# Designing a minibinder for peptide deformylase

The target is peptide deformylase from Chlamydiota.

Target sequence: MQLPLAFYGDPILRKKCARVEQIDSQLKQLVNDMVETLEAHRGIGLAAPQVHHELNLFITKVPIRYKNGKEDSGNLHVFVNPKILAYSEEKNRYTEGCLSIPNVYAPVERPLSITVQYTDLDGKTCVEDFSGLEARCILHENDHINGVLFIDRIKKGNERKQLDPLLKQIKKKYHPKE

Starting binder sequence: GDYMTFEEIRDKAKEKYGDEFDGLTPEELFDKLKSKGDEELLDYFHDYIFKALLEAEEKNEEAKELVSDIAKALGYVQ

Backbone model:
């Protein structure tokens, strides 16, 4: 089932989420609903707080660009109770947007590669290296479960300030009584 | 910052791959960079195009849905 999104201004997007204690049929159903929600919105990552669940859980499905110029929709990864173990010194800038902050886009500097510890849906502890767009996506989603939004990572000054009118419009649209 | 213009991206591609990249239109540059699989230059190209789209959107509110569709196709939306 496609789930309703939380939008900028919703307090859930600023909460530090709770550890997942059990990987049961309810959690697996939530993951299936998150996948359907992600695909319906054509995003590349989705964190549980974005669908009103305060859990240390997110998913990614990041396109693969091959050397011949062809693209694949990528593989689904499910991250239960993730922890970033290491970050590369090397960083890049890349434009980001967020399903919870519609029509807002900005370049964000992030580490090029990371090492992540996480639990999969079979309850297996995994340690894996990620790079490029996939690493960026994981860091973006990991921020969500810690109450951090990509707009928080924009350097101070005119770039961040220019977003304020757009962010105000989102609050008006989705939180009109506030 | 470290943003490249369209001309700088095209000149870098020409320096790297030769004269087949000389004088290309944006569409031709994009297609050839895809065929080479040059992820770094493609990322710079996507950012350049998207910034131009955002500037156009500021003048035309009706373009928001198109810009959103393009951002999703480019893998920006997470």
């Amino acid at each position: 089932m496609q789930l309703p999104l939380a939008f900028y201004g919703d307090p859930i997007l600023r909460k530090k989420c709770a550890r997942v204690e059990q990987i049961d049929s309810q959690l697996k159903q939530l993951v299936n609903d998150m996948v359907e929600t992600l695909e319906a919105h054509r995003g590349i990552g989705l964190a549980a707080p974005q669908v009103h669940h305060e859990l240390n859980l997110f998913i990614t499905k990041v396109p693969i660009r091959y050397k011949n110029g062809k693209e694949d929709s990528g593989n689904l990864h499910v991250f239960v109770n993730p922890k970033i173990l290491a970050y590369s010194e090397e960083k890049n800038r890349y434009t980001e947007g967020c399903l919870s902050i519609p029509n807002v886009y900005a370049p964000v500097e992030r580490p090029l590669s990371i090492t992540v510890q996480y639990t999969d849906l079979d309850g297996k502890t995994c340690v894996e290296d990620f790079s490029g767009l996939e690493a960026r996506c994981i860091l973006h989603e990991n921020d969500h479960i810690n109450g951090v939004l990509f707009i928080d990572r924009i350097k101070k000054g005119n770039e961040r300030k220019q977003l304020d009118p757009l962010l105000k419009q989102i609050k008006k649209k989705y939180h009109p009584k506030e | 910052g470290d943003y490249m213009t369209f001309e700088e991206i095209r000149d870098k591609a020409k320096e790297k791959y030769g004269d087949e990249f000389d004088g290309l239109t944006p569409e031709e540059l994009f297609d050839k960079l895809k065929s080479k699989g040059d992820e770094e230059l493609l990322d710079y190209f996507h950012d350049y195009i998207f910034k131009a789209l955002l500037e156009a959107e500021e003048k035309n509110e009706e373009a928001k849905e198109l810009v959103s569709d393009i951002a999703k196709a480019l893998g920006y939306v997470q």

All structures and effects on binding here are computed estimates, untested by experiment.

## 1. Y3V and F50Y

With Y3V and F50Y in the binder, is binding tightened or loosened?

Result: Loosened, the prediction says. In the starting design, Tyr3 rests against target Pro107, and Phe50, in helix 3, against target Thr95 and Tyr105. Valine shortens one side chain and tyrosine adds a hydroxyl to the other. The variant cannot be placed reliably, so either could be responsible.

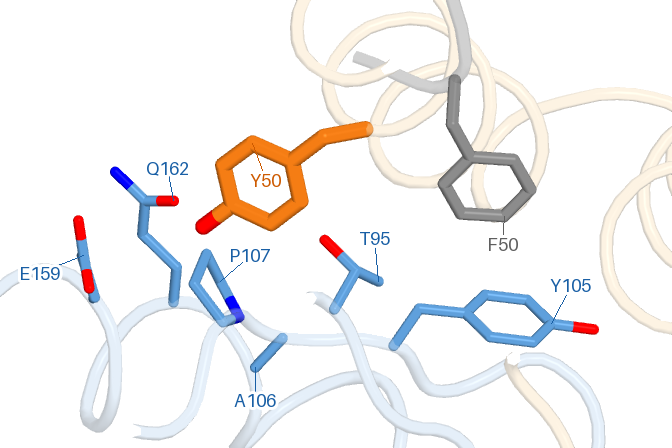
F50Y near target Thr95 and Tyr105, with the old side chain gray, the new one orange and target residues blue. These views use one predicted model apiece and draw its polar contacts as dashes; the description keeps to bonds found in a majority of the models.

## 2. Y3M and K72Q

Are Y3M and K72Q likely to hurt the interaction?

Result: Yes, they are expected to hurt it. Binder Lys72, in helix 4, hydrogen-bonds to the backbone of target His41 and lies along His41 and Arg42. Glutamine removes a positive charge near Arg42 but has less reach, while methionine replaces the ring at binder position 3. No dependable pose emerges to separate their effects.

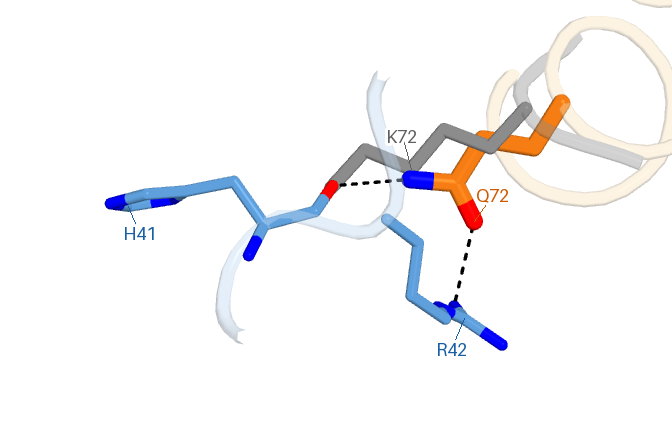
K72Q beside target His41 and Arg42.

## 3. K34E and Q78E

What verdict would you give K34E and Q78E?

Result: Neutral; predicted binding is about flat. In helix 2, binder Lys34 only grazes target Lys67, whereas Glu34 forms a salt bridge with target Arg65, and the binder shifts. At the binder's tip, Glu78 keeps Gln78's contacts with target Ile44, Leu99 and His140 but loses Cys137 and the Gly97 backbone bond. Gains and losses may cancel, and we keep the starting design.

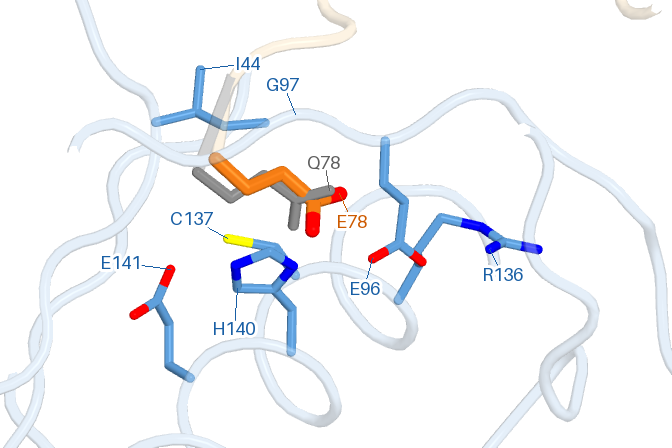
Q78E among target Ile44, Gly97, Cys137 and His140.

## 4. K34E and Y76M

Do K34E and Y76M tighten or loosen binding?

Result: They tighten it greatly in the model, making this the best design so far. Binder Glu34 again pairs with target Arg65. In the tail, Met76 does what Tyr76 did, lying against target Tyr94 and Thr95 and bonding to the Gly97 backbone.

The binder shifts again: its Phe30 meets target Tyr94, its Asp31 pairs with target Arg65, and its Asp43 trades target Arg65 for Arg93. Acidic side chains plausibly suit these arginines, but neither mutation is tested alone, so they share the credit.

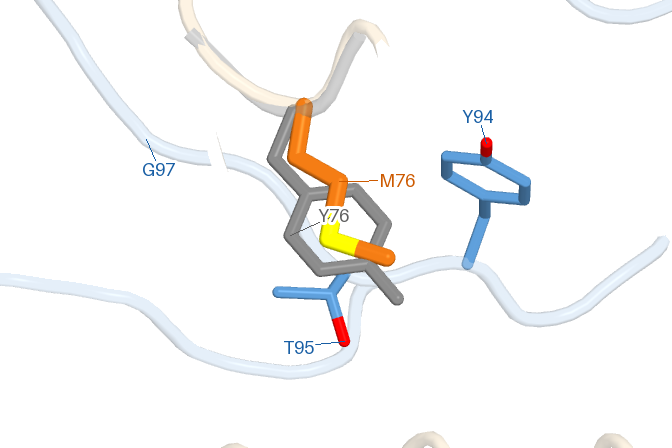
Y76M against target Tyr94, Thr95 and Gly97.

## 5. F50I and S68A

Would you expect F50I and S68A to do harm?

Result: Yes, the predicted harm is large. In the best design so far, binder Phe50 sits among target Ala106, Pro107, Glu159, Gln162 and Leu163, and binder Ser68, in helix 4, hydrogen-bonds to target Tyr105. Isoleucine lacks the broad ring and alanine lacks the hydroxyl. Either loss could explain why the model finds no convincing fit.

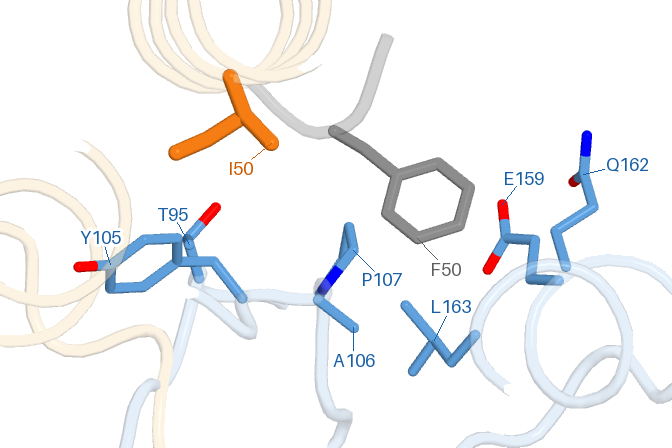
F50I laid onto the earlier design's pose, near target Pro107, Gln162 and Leu163.

## 6. D47S and S68P

How would you judge D47S and S68P?

Result: Very unfavourable; computed binding drops sharply. In helix 3, Ser47 reduces Asp47's salt bridge with target Arg93 to a hydrogen bond, though it removes a negative charge near target Glu159. Binder Pro68 only brushes target Asn103 and Tyr105, and proline tends to distort helices. That might explain why binder Leu53, Glu57 and Val67 lose contacts too.

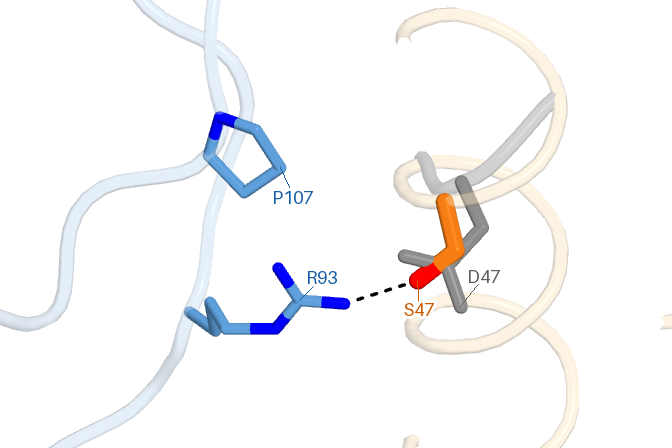
D47S near target Arg93 and Pro107.

## 7. E57K and M76D

With E57K and M76D, is binding tighter or looser?

Result: Much looser, by the look of the prediction. Binder Glu57, in helix 3, touches target Leu166 and hydrogen-bonds to Gln169; lysine reverses its charge. Aspartate puts a short, charged group where binder Met76 covers target Tyr94 and Thr95, probably a poor substitute for nonpolar packing. The pose is too uncertain to apportion blame.

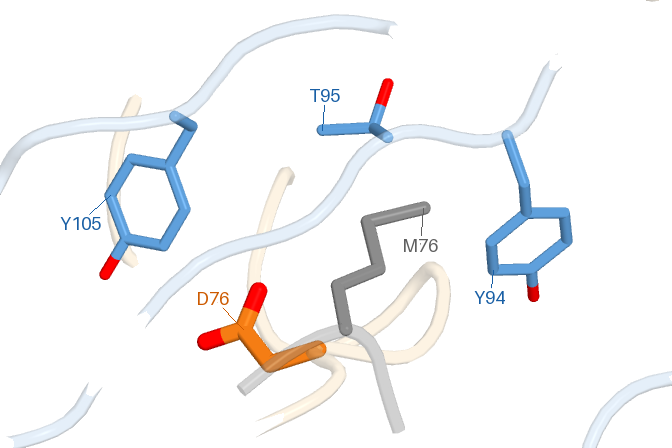
M76D near target Tyr94, Thr95 and Tyr105.

## 8. F50I and G75M

Is pairing F50I with G75M likely to hurt?

Result: Yes, it is predicted to hurt badly. The binder again gives up the Phe50 ring. Its Gly75, in the tail, only skims target Ile44, Arg65, Tyr94 and Leu133, and methionine may crowd that spot or restrict the backbone. With no trustworthy pose, these remain guesses.

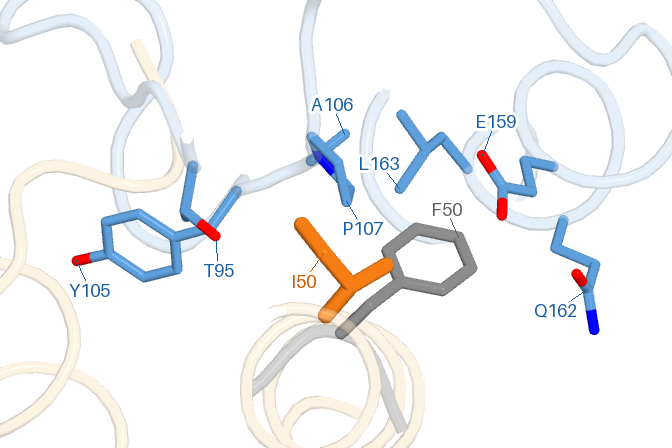
F50I laid onto the earlier design's pose, beside target Ala106, Pro107 and Leu163.

## 9. K72R

What is your verdict on K72R?

Result: Neutral; modelled binding hardly moves. Binder Arg72 keeps lysine's hydrogen bond to the backbone of target His41 and remains a positive charge near Arg42, though it no longer rests against that residue. Either long, basic side chain seems to serve, and Lys72 stays.

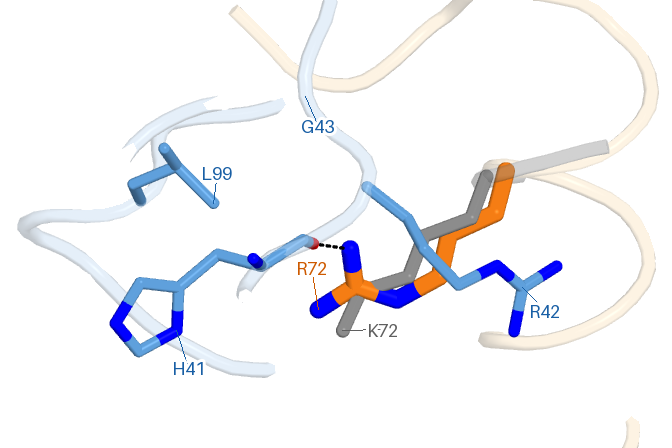
K72R beside target His41 and Arg42.

## 10. E34D and F50N

Is binding tightened or loosened by E34D and F50N?

Result: Greatly loosened, according to the model, which cannot settle on a pose. Aspartate keeps binder Glu34's charge but may fall short of target Arg65. Asparagine replaces binder Phe50 with a small polar group, probably ill suited to target Pro107 and Leu163.

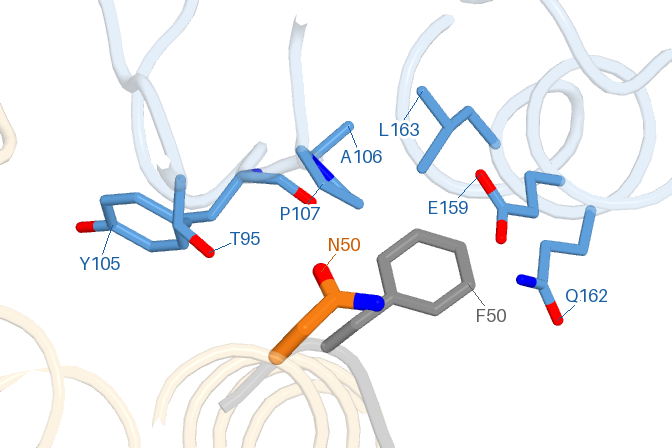
F50N near target Pro107, Gln162 and Leu163.

## 11. L54E and S68R

Should we expect L54E and S68R to hurt?

Result: Yes, severely, in the prediction. Leu54, in binder helix 3, leans on target Gln162, and glutamate puts a charge into that contact. Arginine is far bulkier than binder Ser68 and may not fit against target Tyr105. The variant's placement is too doubtful to test either idea.

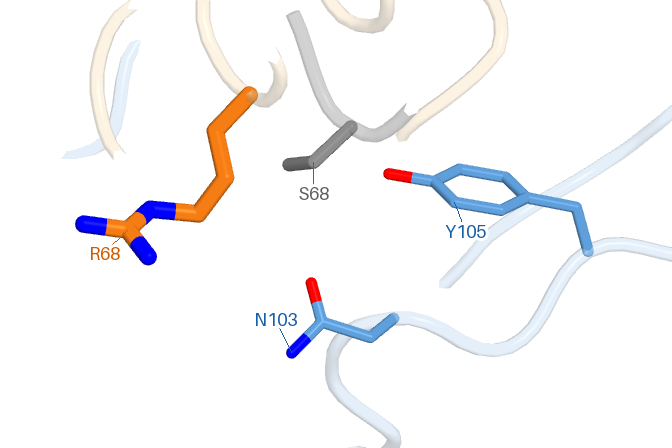
S68R near target Asn103 and Tyr105.

## 12. I49A and K72A

What verdict do I49A and K72A deserve?

Result: Strongly unfavourable; predicted binding falls far. Ile49, in binder helix 3, scarcely reaches target Thr95, but it may support the binder's own fold. Alanine at binder position 72 cannot make lysine's side-chain bond to target His41. No reliable complex is found, and the cause stays open.

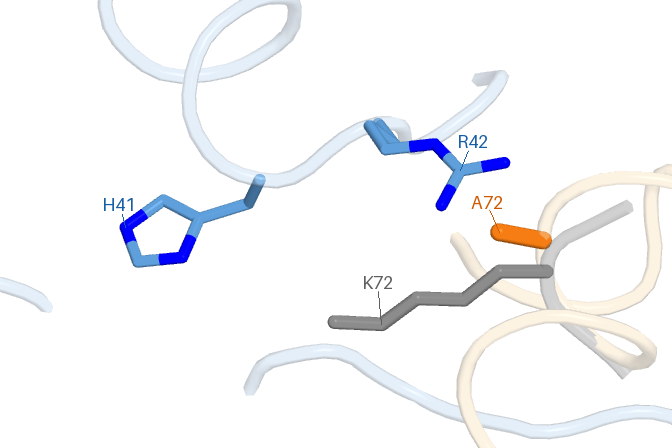
K72A beside target His41 and Arg42.

## 13. S68T and L74D

With S68T and L74D, does binding tighten or loosen?

Result: It is expected to loosen a great deal. Threonine keeps the hydroxyl that binder Ser68 offers target Tyr105, but adds a branch that helices accommodate less readily. Binder Leu74 bonds to target Arg65 and Tyr94 through its backbone, and aspartate might unsettle that end of helix 4. The model gives no clear pose to check.

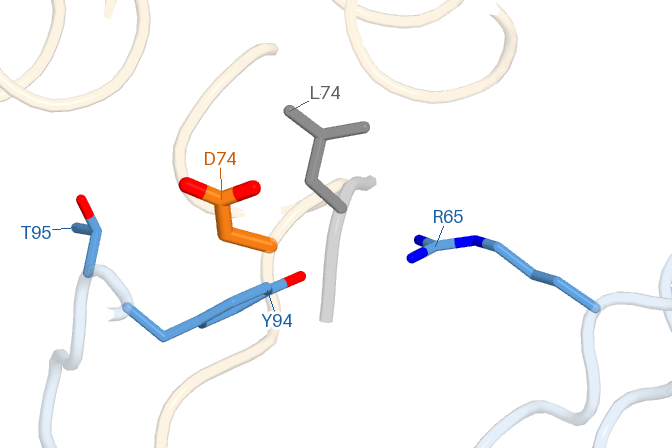
L74D laid onto the earlier design's pose, near target Arg65, Tyr94 and Thr95.

## 14. L53T

Is L53T likely to hurt the interaction?

Result: No, it is predicted to help greatly, and this becomes the best design so far. In helix 3, Thr53 keeps Leu53's contacts with target Val104 and Tyr105 but lets go of Leu166. Binder Lys64 now meets target Asn103, and binder Asp43 gains a backbone bond to target Arg93, while binder Glu57 loses its bond to target Gln169. A smaller side chain may let the helices seat better, though the contacts do not fully explain so large a gain.

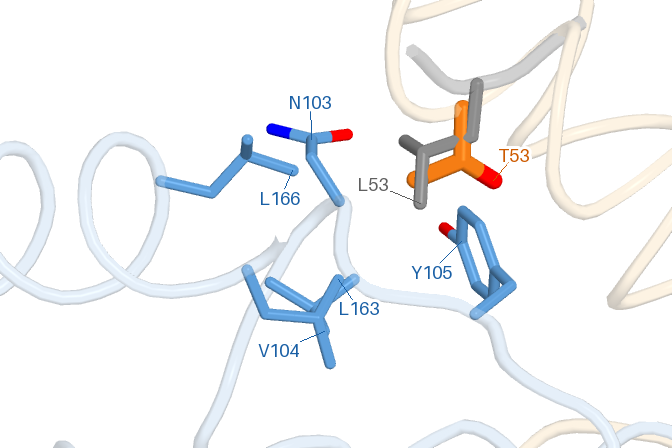
L53T near target Val104, Tyr105 and Leu166.

## 15. Y48W and Q78F

How would you rate Y48W and Q78F?

Result: Favourable; predicted binding goes up, and both join the best design so far. Neither Tyr48 nor Trp48, in binder helix 3, makes lasting contact with the target. Binder Phe78 gives up glutamine's hydrogen bonds to target Leu99 and His140, but keeps the Gly97 backbone bond and the packing on Ile44, Cys137 and His140. Its ring also reaches target Tyr94, Glu96, Leu133 and Arg136. Filling this pocket is a plausible explanation, although Trp48 could contribute indirectly.

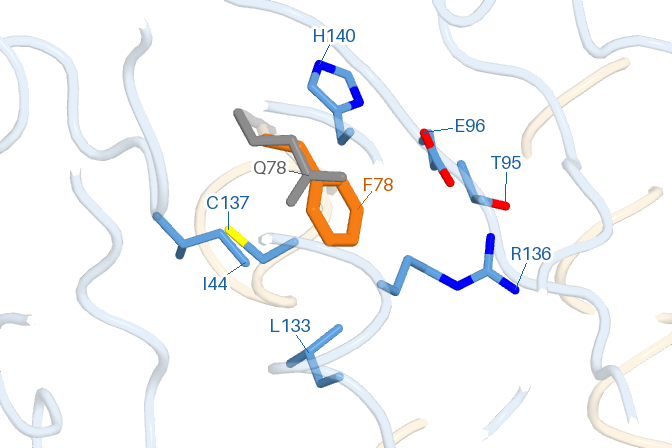
Q78F among target Ile44, Leu133, Arg136, Cys137 and His140.

## 16. K64M

Does K64M tighten or loosen binding?

Result: It loosens it, by the model's estimate. In helix 4, Met64 touches target Asn103 just as Lys64 does, and binder Ser68 gains a hydrogen bond there. However, binder Phe50 loses target Gln162, binder Thr53 loses target Tyr105, and binder Lys72 loses its bond to target His41. The cost seems to be spread across the interface, so Lys64 stays.

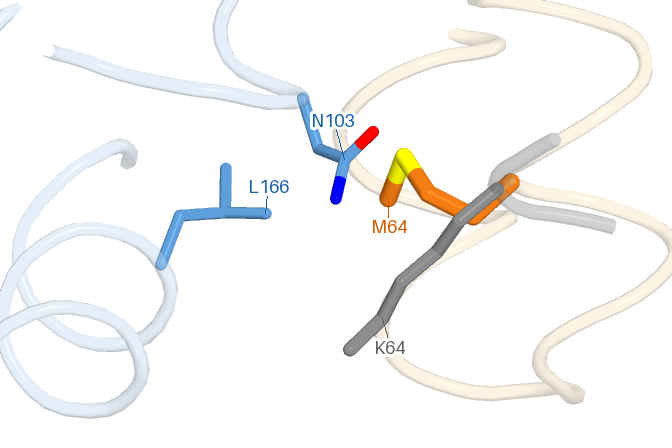
K64M near target Asn103 and Leu166.

## 17. F50Q and T53K

Would F50Q and T53K be likely to hurt?

Result: Yes, the computed loss is large, and no credible pose remains. Glutamine takes away the binder's ring against target Pro107 and Leu163. Lysine puts a long, charged chain where binder Thr53 meets target Val104 and Tyr105. Both plausibly spoil largely nonpolar contacts.

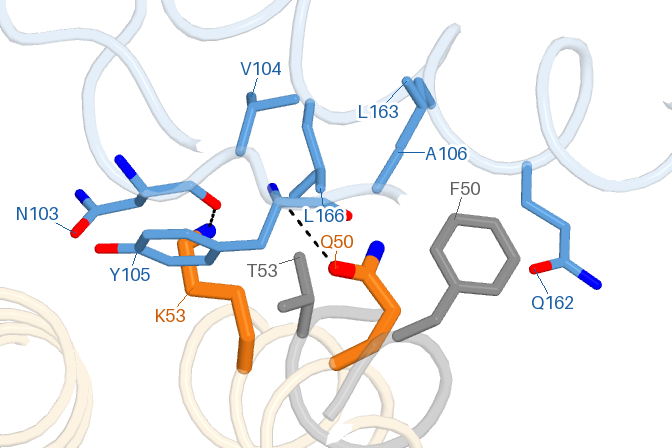
F50Q and T53K near target Val104, Tyr105, Gln162 and Leu163.

## 18. F78D

What verdict would you give F78D?

Result: Very unfavourable; predicted binding goes down steeply. Binder Asp78 keeps the Gly97 backbone bond and gains hydrogen bonds to target Leu99, His140 and His144. Yet it abandons most of the ring's packing, including target Ile44, Leu133 and Cys137, and brings a negative charge near target Glu141. The new bonds apparently cannot compensate. Glu78 is roughly neutral in variant 3, but there it replaces glutamine and comes with K34E, so charge alone may not be the explanation.

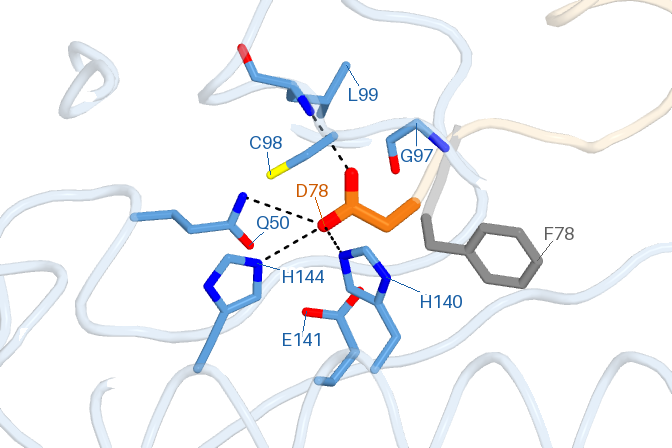
F78D among target Gly97, Leu99, His140, Glu141 and His144.

## What this target wants from a binder

The best design overall is variant 15, which carries K34E, Y48W, L53T, Y76M and Q78F and is predicted to bind far better than the start.

Final binder sequence: GDYMTFEEIRDKAKEKYGDEFDGLTPEELFDKLESKGDEELLDYFHDWIFKATLEAEEKNEEAKELVSDIAKALGMVF

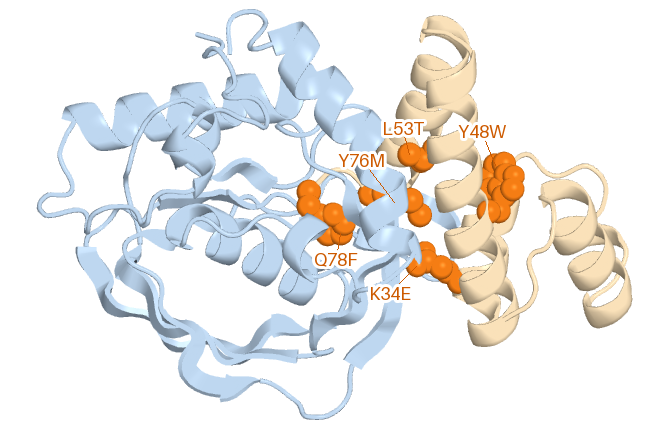
The final complex, with the target pale blue, the binder pale orange and the side chains that differ from the start as orange spheres.

The predictions favor a binder tail that makes backbone bonds to target Ile44 and Gly97, with Met76 against target Tyr94 and Thr95 and an aromatic ring at binder position 78 filling the pocket by target Leu133, Cys137 and His140.

Along the binder's helices, they favor Phe50 against target Pro107 and Leu163, compact Thr53 and Ser68 beside target Tyr105, Lys64 at target Asn103, and lysine or arginine at position 72 reaching target His41. Binder Asp31, Asp43 and Asp47, and Asp69 supply acidic partners for target Arg65, Arg93 and Arg42. Glu34 is retained, though its salt bridge is not among the final model's clear contacts.

The clearest things to avoid are aspartate at binder position 78 and methionine at 64, each predicted to weaken binding on its own. Every variant replacing Phe50 or Ser68 also fares worse, as do those putting aspartate at 74 or 76, but each carries a second mutation, so those warnings are less certain.